# Nanobody design against ferrous iron transport protein A

A binder to ferrous iron transport protein A from Myxococcia faces a mixed chemical problem. The site spans helices, strands and loops, where greasy side chains lie beside polar main-chain groups, and covering the former must not leave the latter buried without hydrogen-bond partners. All structures and binding outcomes here come from a structure prediction model, and none is an experimental measurement.

Target sequence: MTVRLVDCRKGDRVRIVRLDAGHGASLQLIHLGLDVGHTVEVLQRSPLHGPVLVSHDGTEVAIGHGLAEKILVEKE

Starting nanobody: QVQLQESGGGLVQAGGSLRLSCKASGIISSFDYMTWYRQAPGKERELVALINSSDGPKTVDSVKGRFTISRDNVQNTVYLEMNNLKPEDTAVYYCNAQREYSVGAYWGQGTQVTVSS

Co-folded model of the target and the binder:
């Protein structure tokens, strides 16, 4: 089932299936290894519509709330 | 590049007050979010307060009514006013700046707040 990254819960391991982001933001994600087909772990769900924190290969990445709304994932 | 520097931390008795400041080297109005996080020893960093241009200031339930976040775009400074401090508020407090449609954030180095009983 495909859901938005912003709708994931802490501890969810999810695979990126689509990036509906603009060109610049998509390039930022790709450079960090957060492209389609890659898996991340959600470290914190944003309680105040703030950024979503994820882990990719042990590296913490903060993703802006608006960008996280445009990242579609499937739970593993 | 934007650099963030926190100040105003220290040792305070329970029930006391502190005001944290976060000075930015760049223009903070260019960021969608200014946020305070905290991290206690052995715990994960947690969001405490956030201010954005569209919704204004917000705090998490555990500090609601006690903490207030504000910003001064002229001085490029974000504040966290902390009242009625409790020992469980003891942590390193970090300032954070981010844009809503981007990846990555700017972090300060943190300021220690210690609340004694």
């Amino acid at each position: 089932m495909t859901v938005r990254l912003v709708d994931c819960r802490k501890g969810d391991r999810v695979r990126i299936v689509r990036l509906d982001a603009g060109h610049g933001a998509s390039l930022q994600l790709i450079h960090l290894g957060l492209d389609v087909g890659h898996t991340v772990e959600v470290l914190q769900r944003s309680p105040l519509h703030g950024p979503v924190l994820v882990s990719h290969d042990g590296t913490e990445v903060a993703i802006g709330h608006g960008l996280a709304e445009k990242i579609l994932v499937e739970k593993e | 590049q934007v650099q963030l520097q926190e100040s105003g931390g220290g040792l305070v008795q329970a029930g006391g007050s502190l005001r944290l400041s976060c000075k930015a080297s760049g223009i903070i109005s260019s960021f969608d979010y200014m946020t305070w996080y905290r991290q206690a020893p052995g715990k994960e960093r947690e969001l405490v307060a956030l201010i954005n241009s569209s919704d204004g200031p917000k705090t998490v339930d555990s500090v609601k009514g006690r903490f207030t976040i504000s910003r001064d775009n002229v001085q490029n400074t974000v504040y966290l006013e902390m009242n009625n401090l409790k020992p469980e508020d003891t942590a390193v407090y970090y300032c954070n700046a981010q844009r809503e449609y981007s990846v990555g954030a700017y972090w300060g180095q943190g300021t220690q707040v210690t609340v004694s009983s």

Numbering runs sequentially along each chain and follows no antibody scheme. The nanobody starts with CDR3 lying along target residues Ala62 to Leu67, while its framework and CDR2 meet the target loop around Leu48. Every mutation is in the binder, and each round builds on and is compared with the best design so far.

Round 1. Leu50→Phe/Val103→Ser/Ala105→Leu alters CDR2 and CDR3. Leu50 rests on target Leu48, Val103 on the target helix at Gln28, Leu29 and Leu32, and Ala105 grazes target Ala62. Computed binding goes down, and the starting design stays. The variant has no reliable pose, so lost helix packing and crowding by the larger residues are only possible explanations.

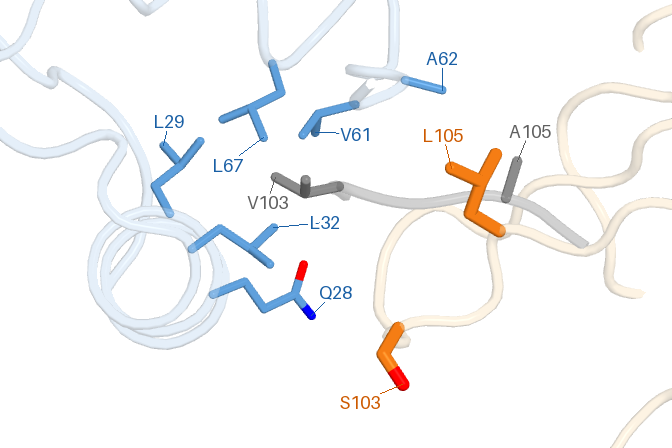
Val103→Ser and Ala105→Leu, laid onto the earlier design's pose near target Gln28, Leu32 and Ala62, with old side chains gray, new ones orange and target residues blue. Dashes in these pictures mark polar contacts in a single prediction; the discussion ignores those that don't recur across predictions.

Round 2. Glu100→Asp/Gly104→Tyr changes two residues that hydrogen-bond backbone to backbone, Glu100 with target Gly66 and Leu67, and Gly104 with target Ala62. Predicted binding is essentially unchanged, and neither mutation is kept. The Asp100 side chain bonds to the target backbone at His65 and Gly66, while Tyr104 meets target Gln28 but loses the Ala62 bond. Gain and loss may cancel.

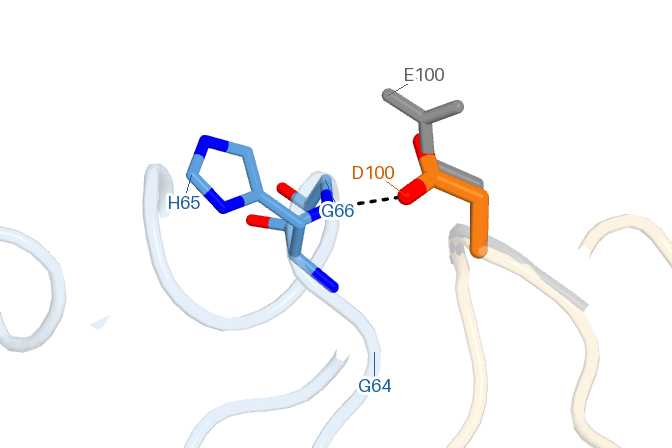
Glu100→Asp beside target Gly64, His65 and Gly66.

Round 3. In Gln98→Ala/Tyr101→Val/Gly104→Leu, Gln98 starts against target Pro51 and Gly64, Tyr101 against Gly66 and Lys70, and Gly104 bonded to Ala62. Predicted affinity stays about level, so the starting design remains. Ala98 loses steady contact, Val101 reaches target Leu29 and Leu67, and Leu104 covers Leu53, Glu60 and Ala62. CDR3's backbone bonds shift two residues along the target, apparently exchanging one pairing for a comparable one.

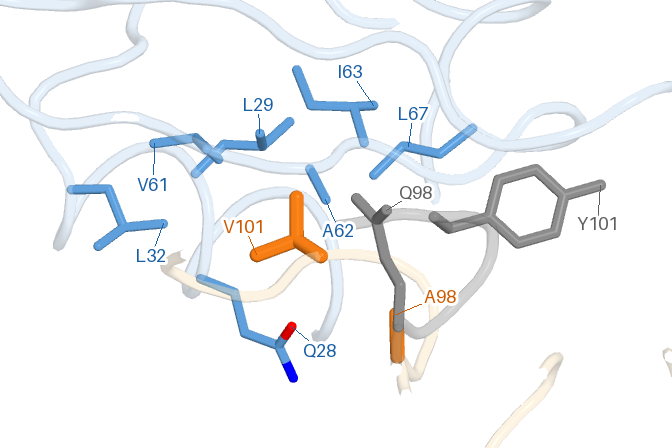
Tyr101→Val and Gln98→Ala near target Leu29, Ala62 and Leu67, with the old binder laid onto the new pose.

Round 4. Tyr33→Asn/Ser102→Leu/Val103→Lys replaces a ring lying on target Gly50, Pro51 and His65, a serine backbone-bonded to target Gly64, and the valine on the helix. The calculation disfavors the set, which is dropped. No pose is dependable, though losing the ring and bringing a charge toward the target's leucines could both be costly.

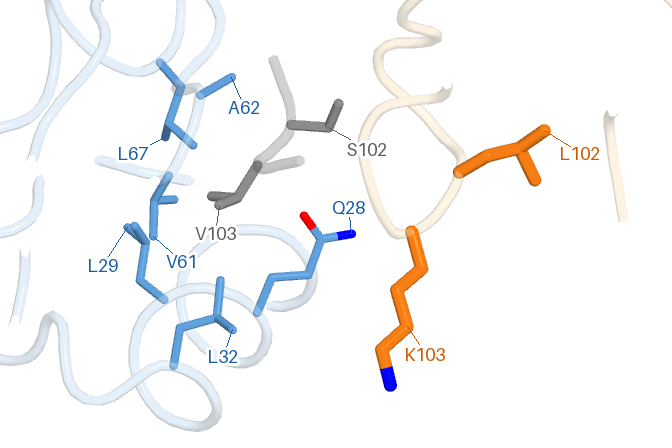
Val103→Lys and Ser102→Leu, laid onto the earlier design's pose near target Gln28, Leu29 and Leu32.

Round 5. Glu100→Leu/Tyr101→Trp/Ser102→His rewrites the stretch that bonds to target Gly64, Gly66 and Leu67 and touches Lys70. By the model, this variant is less likely to bind, and it is discarded. Its placement is too uncertain to read contacts from, but these bulky residues may fit poorly where the two backbones approach closely.

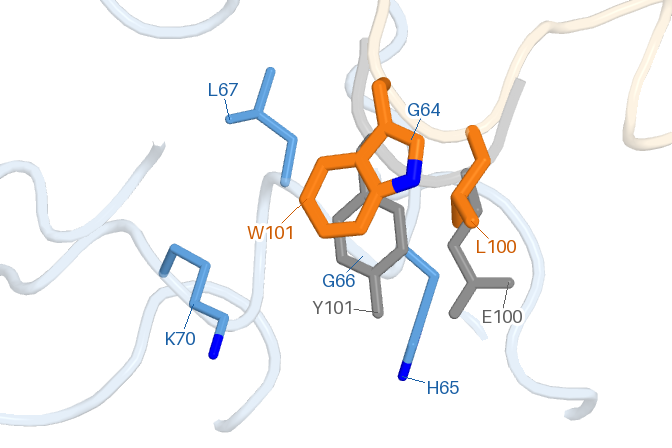
Glu100→Leu and Tyr101→Trp near target His65, Gly66, Leu67 and Lys70.

Round 6. Gln98→Leu/Ser102→Gly/Val103→Ala acts on the glutamine over target Pro51 and Gly64, the serine paired with Gly64, and the valine against Gln28, Leu29 and Leu32. Predicted affinity increases greatly, making this the best design so far. Leu98 packs against target Pro51, Ala62 and Ile63, and Gly102 keeps the backbone bond. Ala103 still bonds to target Gln28 through its backbone but now rests on Ile63. A nonpolar residue at 98 and less bulk at 103 probably seat the loop better on the strand, although no mutation is tested alone.

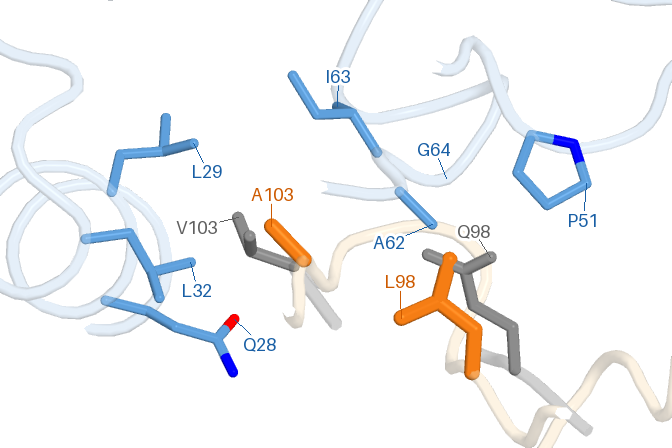
Val103→Ala and Gln98→Leu among target Gln28, Leu32, Pro51, Ala62 and Ile63.

Round 7. Glu100→Asp/Gly104→Asn revisits two positions. Glu100 now lies against target His65 and Gly66, bonding to Gly66 and Leu67, and Gly104 pairs with target Ala62. Computed binding goes up, and both mutations are carried forward. The Asp100 side chain bonds to the backbone of both His65 and Gly66, plausibly because a short carboxylate suits the exposed NH groups at the start of this helix. Unlike tyrosine in round 2, Asn104 preserves the Ala62 bond, and binder Ala105 gains contact with target Val61.

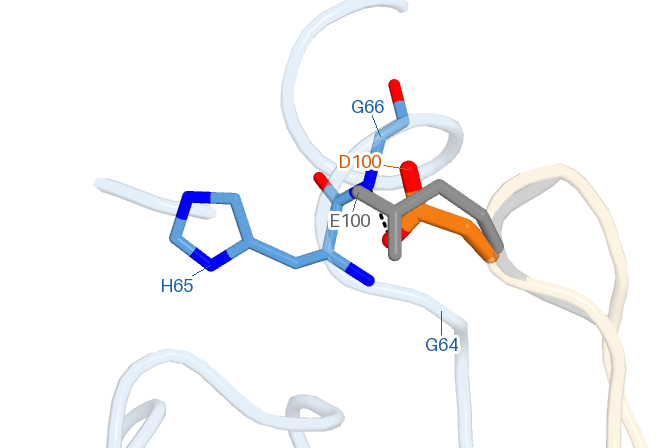
Glu100→Asp next to target Gly64, His65 and Gly66.

Round 8. Tyr101→Asp/Gly102→Ser/Asn104→Ser removes a ring touching target Ala25, Gly66, Leu67 and Lys70 and changes the backbone partners of target Gly64 and Ala62. Predicted binding is improved, and this becomes the best design so far. Both serines keep the backbone bonds, while Asp101 only brushes target Ala25, Gln28 and Leu67. The contacts do not explain the gain, though serine may make the loop less floppy than glycine does.

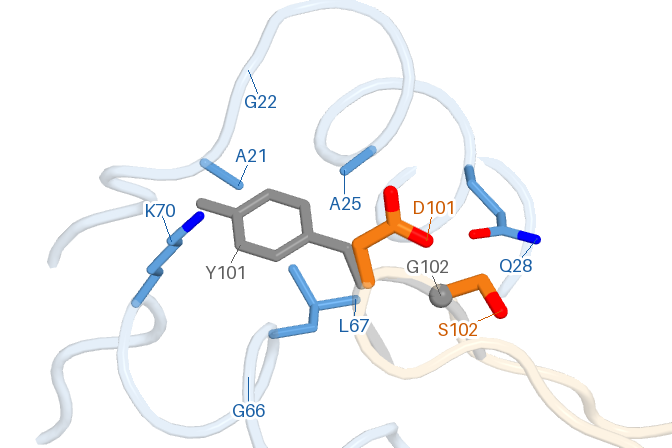
Tyr101→Asp and Gly102→Ser near target Ala25, Gln28, Leu67 and Lys70.

Round 9. Ser104→Asn/Ala105→Ser changes the partner of target Ala62 and a residue that skims target Leu32 and Thr59 to Val61. Predicted affinity decreases, and the pair is not kept. Asn104 holds the same backbone bond and Ser105 packs on target Val61. A hydroxyl beside nonpolar surface may be unfavorable, but the contacts show no clear defect.

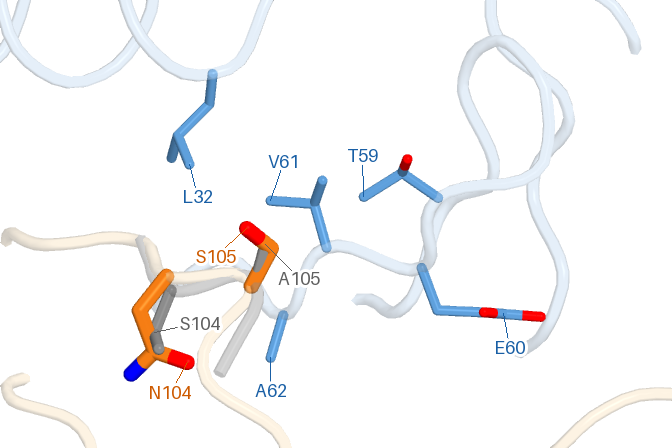
Ser104→Asn and Ala105→Ser near target Leu32, Val61 and Ala62.

Round 10. With Tyr33→Lys/Thr59→Asn/Ser102→Tyr, the starting point is Tyr33 covering target Gly50 and Pro51 and bonding to the His65 backbone, Thr59 grazing target Leu48, and Ser102 paired with Gly64. The variant is disfavored by the calculation and set aside. Lys33 turns to target His49 and Gly50, Asn59 stays marginal, and Tyr102 adds contact with target Gln28. Binder Asp100 also loses its side-chain bond to Gly66, so the new contacts seem a poor trade for those around Pro51 and the helix start.

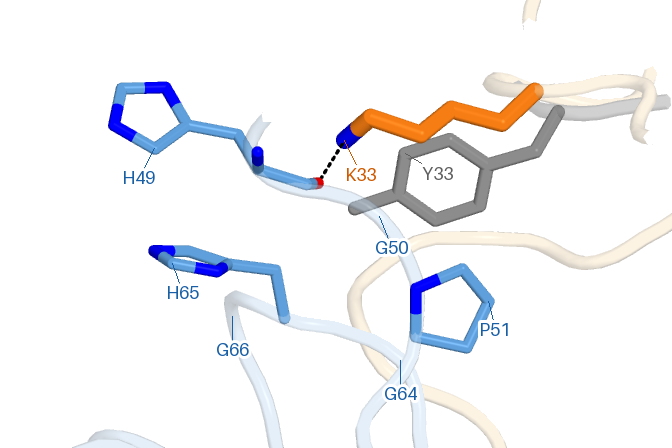
Tyr33→Lys beside target His49, Gly50, Pro51 and His65.

Round 11. Lys58→Val/Leu98→Gln/Ala103→Val changes the lysine on target Leu48, the leucine on Pro51, Ala62 and Ile63, and the alanine on Ile63. Computed binding falls steeply, and all three are dropped. Gln98 bonds to target Ala62 and Val103 returns to the helix, leaving neither on Ile63. Val58 touches target Pro47 and Leu48, but binder Leu47 and Val60 lose Leu48. Disturbing two nonpolar patches probably accounts for the cost.

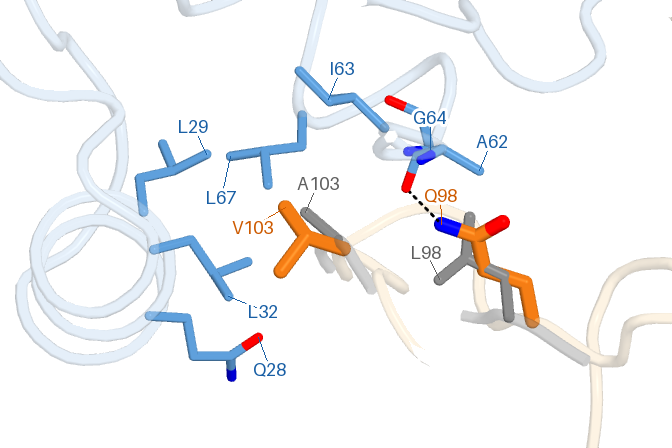
Ala103→Val and Leu98→Gln near target Leu29, Leu32, Ala62 and Ile63.

Round 12. Gly56→Arg/Ser104→Asn combines a CDR2 position that has no steady contact with the backbone partner of target Ala62. Predicted binding is reduced, so neither is adopted. Arg56 finds no partner, Asn104 keeps its bond, and the contacts leave the loss unexplained. Together with rounds 8 and 9, this hints that serine suits position 104 better than asparagine, without isolating the effect.

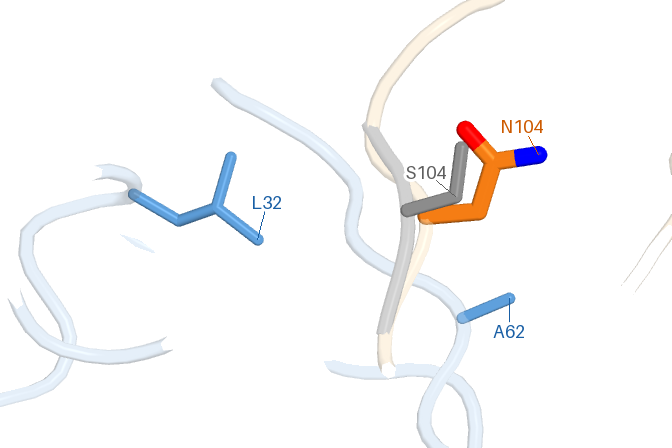
Ser104→Asn near target Leu32 and Ala62.

Round 13. Ala103→Val/Ser104→Pro replaces neighbors whose backbones bond to target Gln28 and Ala62, respectively. The model rates the result far less likely to bind, and it is discarded. Val103 touches more of the target helix, yet both hydrogen bonds vanish and binder Leu98 loses target Ala62 and Ile63. Proline has no backbone NH to donate, and valine may push the loop off the strand.

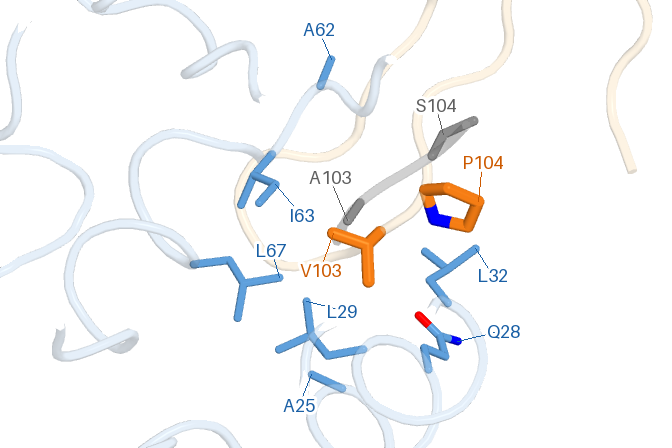
Ala103→Val and Ser104→Pro near target Gln28, Leu32, Ala62 and Ile63.

Round 14. Leu50→Ile/Leu98→Phe swaps one leucine barely reaching target Leu48 and Gly50 and another seated on Pro51, Ala62 and Ile63. Predicted affinity decreases, and both leucines stay. Ile50 now packs against target Leu48, while Phe98 keeps Pro51 and Ala62 but misses Ile63. Shape may therefore matter at 98 as well as hydrophobicity.

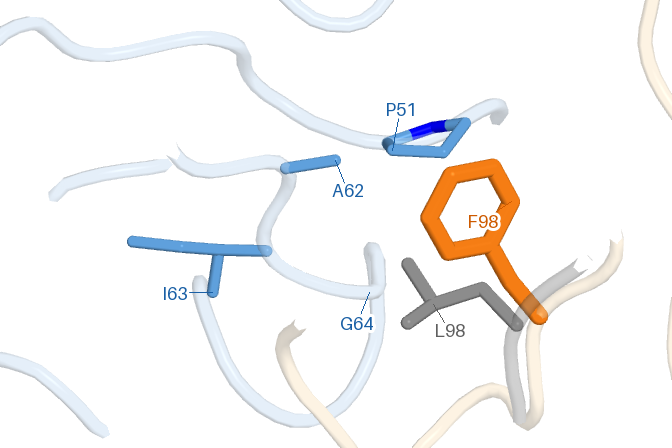
Leu98→Phe among target Pro51, Ala62, Ile63 and Gly64.

Round 15. Thr59→Ile/Asn96→Val/Asp101→Tyr alters three light contacts: Thr59 with target Leu48, Asn96 with Ala62, and Asp101 with Ala25, Gln28 and Leu67. The calculation strongly disfavors the combination, and it goes no further. Ile59 and Val96 make no steady contact, whereas Tyr101 spreads over target Ala21, Ala25, Gly66, Leu67 and Lys70 and bonds to Gly22. Meanwhile binder Leu98 loses Ile63, and binder Ser104 and Trp107 lose their bonds to Ala62 and Glu60. Extra contact at the loop tip apparently cannot make up for a loosened hold on the strand.

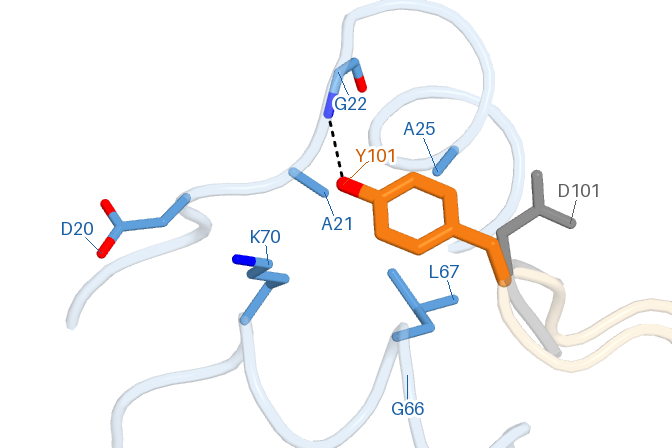
Asp101→Tyr near target Ala21, Gly22, Ala25, Leu67 and Lys70.

Round 16. Thr35→Ile/Lys58→Ile replaces a threonine grazing target Pro51 and the lysine lying on target Leu48. Computed binding goes down sharply, and the pair is rejected. Each isoleucine packs on the same partner, but binder Leu47 loses target Pro47 and Leu48, and binder Val60 also loses Leu48. This echoes round 11, suggesting that a β-branched residue at 58 disturbs its neighbors' packing where lysine's flexible chain does not.

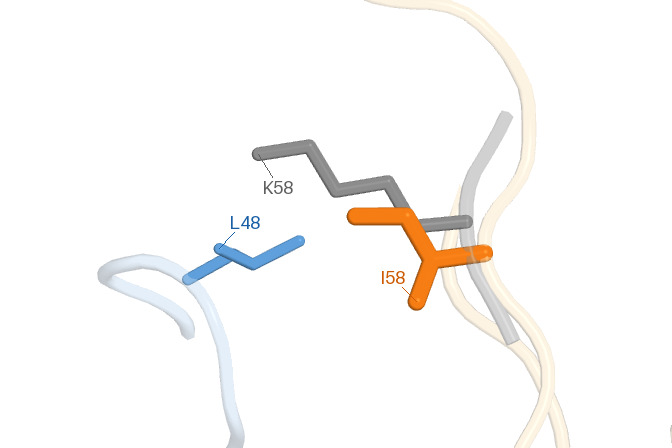
Lys58→Ile beside target Leu48.

Round 17. Tyr33→Ser/Arg99→His/Ser102→Asn changes the ring on target Gly50 and Pro51, an arginine just reaching target Gly64, and the serine paired with Gly64. Predicted binding is reduced, leaving the best design so far in place. Ser33 hardly touches Pro51, His99 remains peripheral, and Asn102 adds contact with target Gln28. Binder Asp101 gains a salt bridge to target Lys70, which seemingly does not offset the missing ring.

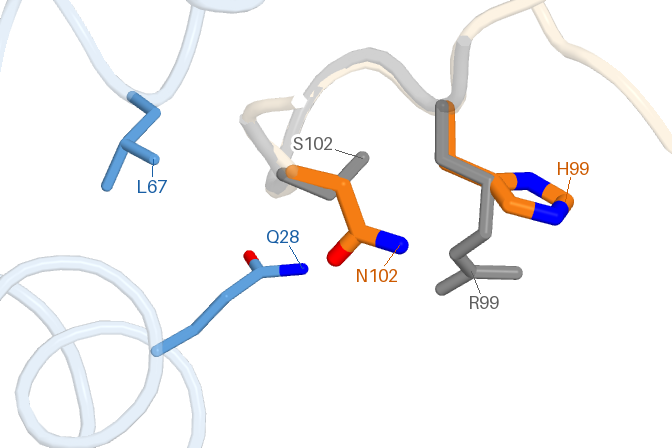
Ser102→Asn and Arg99→His with target Gln28 and Leu67.

Round 18. Tyr33→Phe/Leu98→Gln removes the hydroxyl that bonds to the target His65 backbone and replaces the leucine on Pro51, Ala62 and Ile63. Predicted affinity decreases greatly, and neither mutation is kept. Phe33 has no steady contact, and Gln98 holds only target Ala62. The hydroxyl may help position the ring, and with both residues off Pro51 the center of the interface probably loosens.

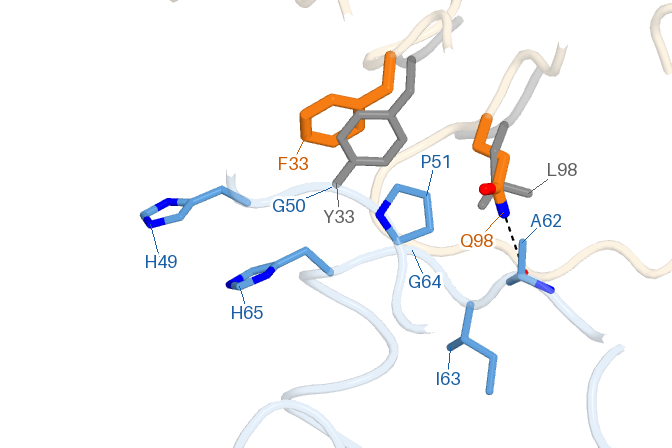
Leu98→Gln and Tyr33→Phe near target Gly50, Pro51, Ala62, Ile63 and His65.

The best design overall comes from round 8 and differs from the start by Gln98→Leu/Glu100→Asp/Tyr101→Asp/Val103→Ala/Gly104→Ser. Its predicted binding is far better than the starting design's, and the model is confident of its interface.

Final nanobody: QVQLQESGGGLVQAGGSLRLSCKASGIISSFDYMTWYRQAPGKERELVALINSSDGPKTVDSVKGRFTISRDNVQNTVYLEMNNLKPEDTAVYYCNALRDDSASAYWGQGTQVTVSS

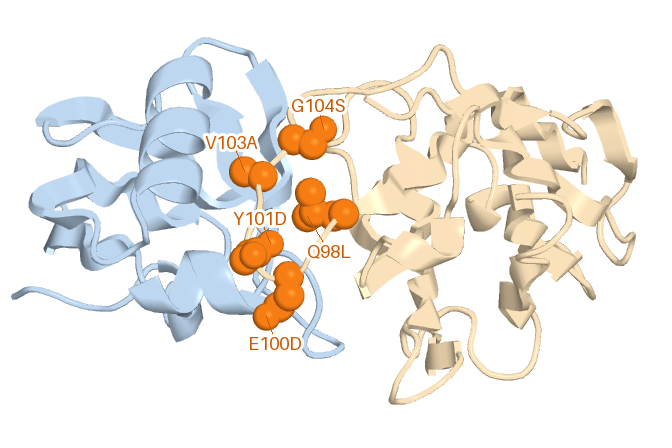
The whole final complex, with the target pale blue, the binder pale orange and side chains that differ from the start as orange spheres.

The predictions favor a CDR3 whose backbone pairs with the target, through binder positions 100 (to Gly66 and Leu67), 102 (to Gly64) and 104 (to Ala62). Short side chains suit this stretch: aspartate at 100 for the helix start, serine at 102 and 104, and alanine at 103 against target Ile63. Position 101 needs little contact, and aspartate serves there.

Around that pairing, the model prefers leucine at binder position 98 on target Pro51, Ala62 and Ile63, and tyrosine at 33 on Gly50 and Pro51, bonding to His65. Binder Leu47, Lys58 and Val60 enclose target Leu48. The framework also contributes, with binder Tyr37, Arg45 and Trp107 on target Leu53 and Arg45 forming a salt bridge to Glu60.

The calculations argue against glutamine or phenylalanine at 98, valine at 103, proline at 104, bulk at 102, β-branching at 58 and replacing Tyr33, though each was tried only alongside other mutations. Added contacts are not favored when they come at the expense of the backbone bonds or the packing on target Pro51, Ile63 and Leu48.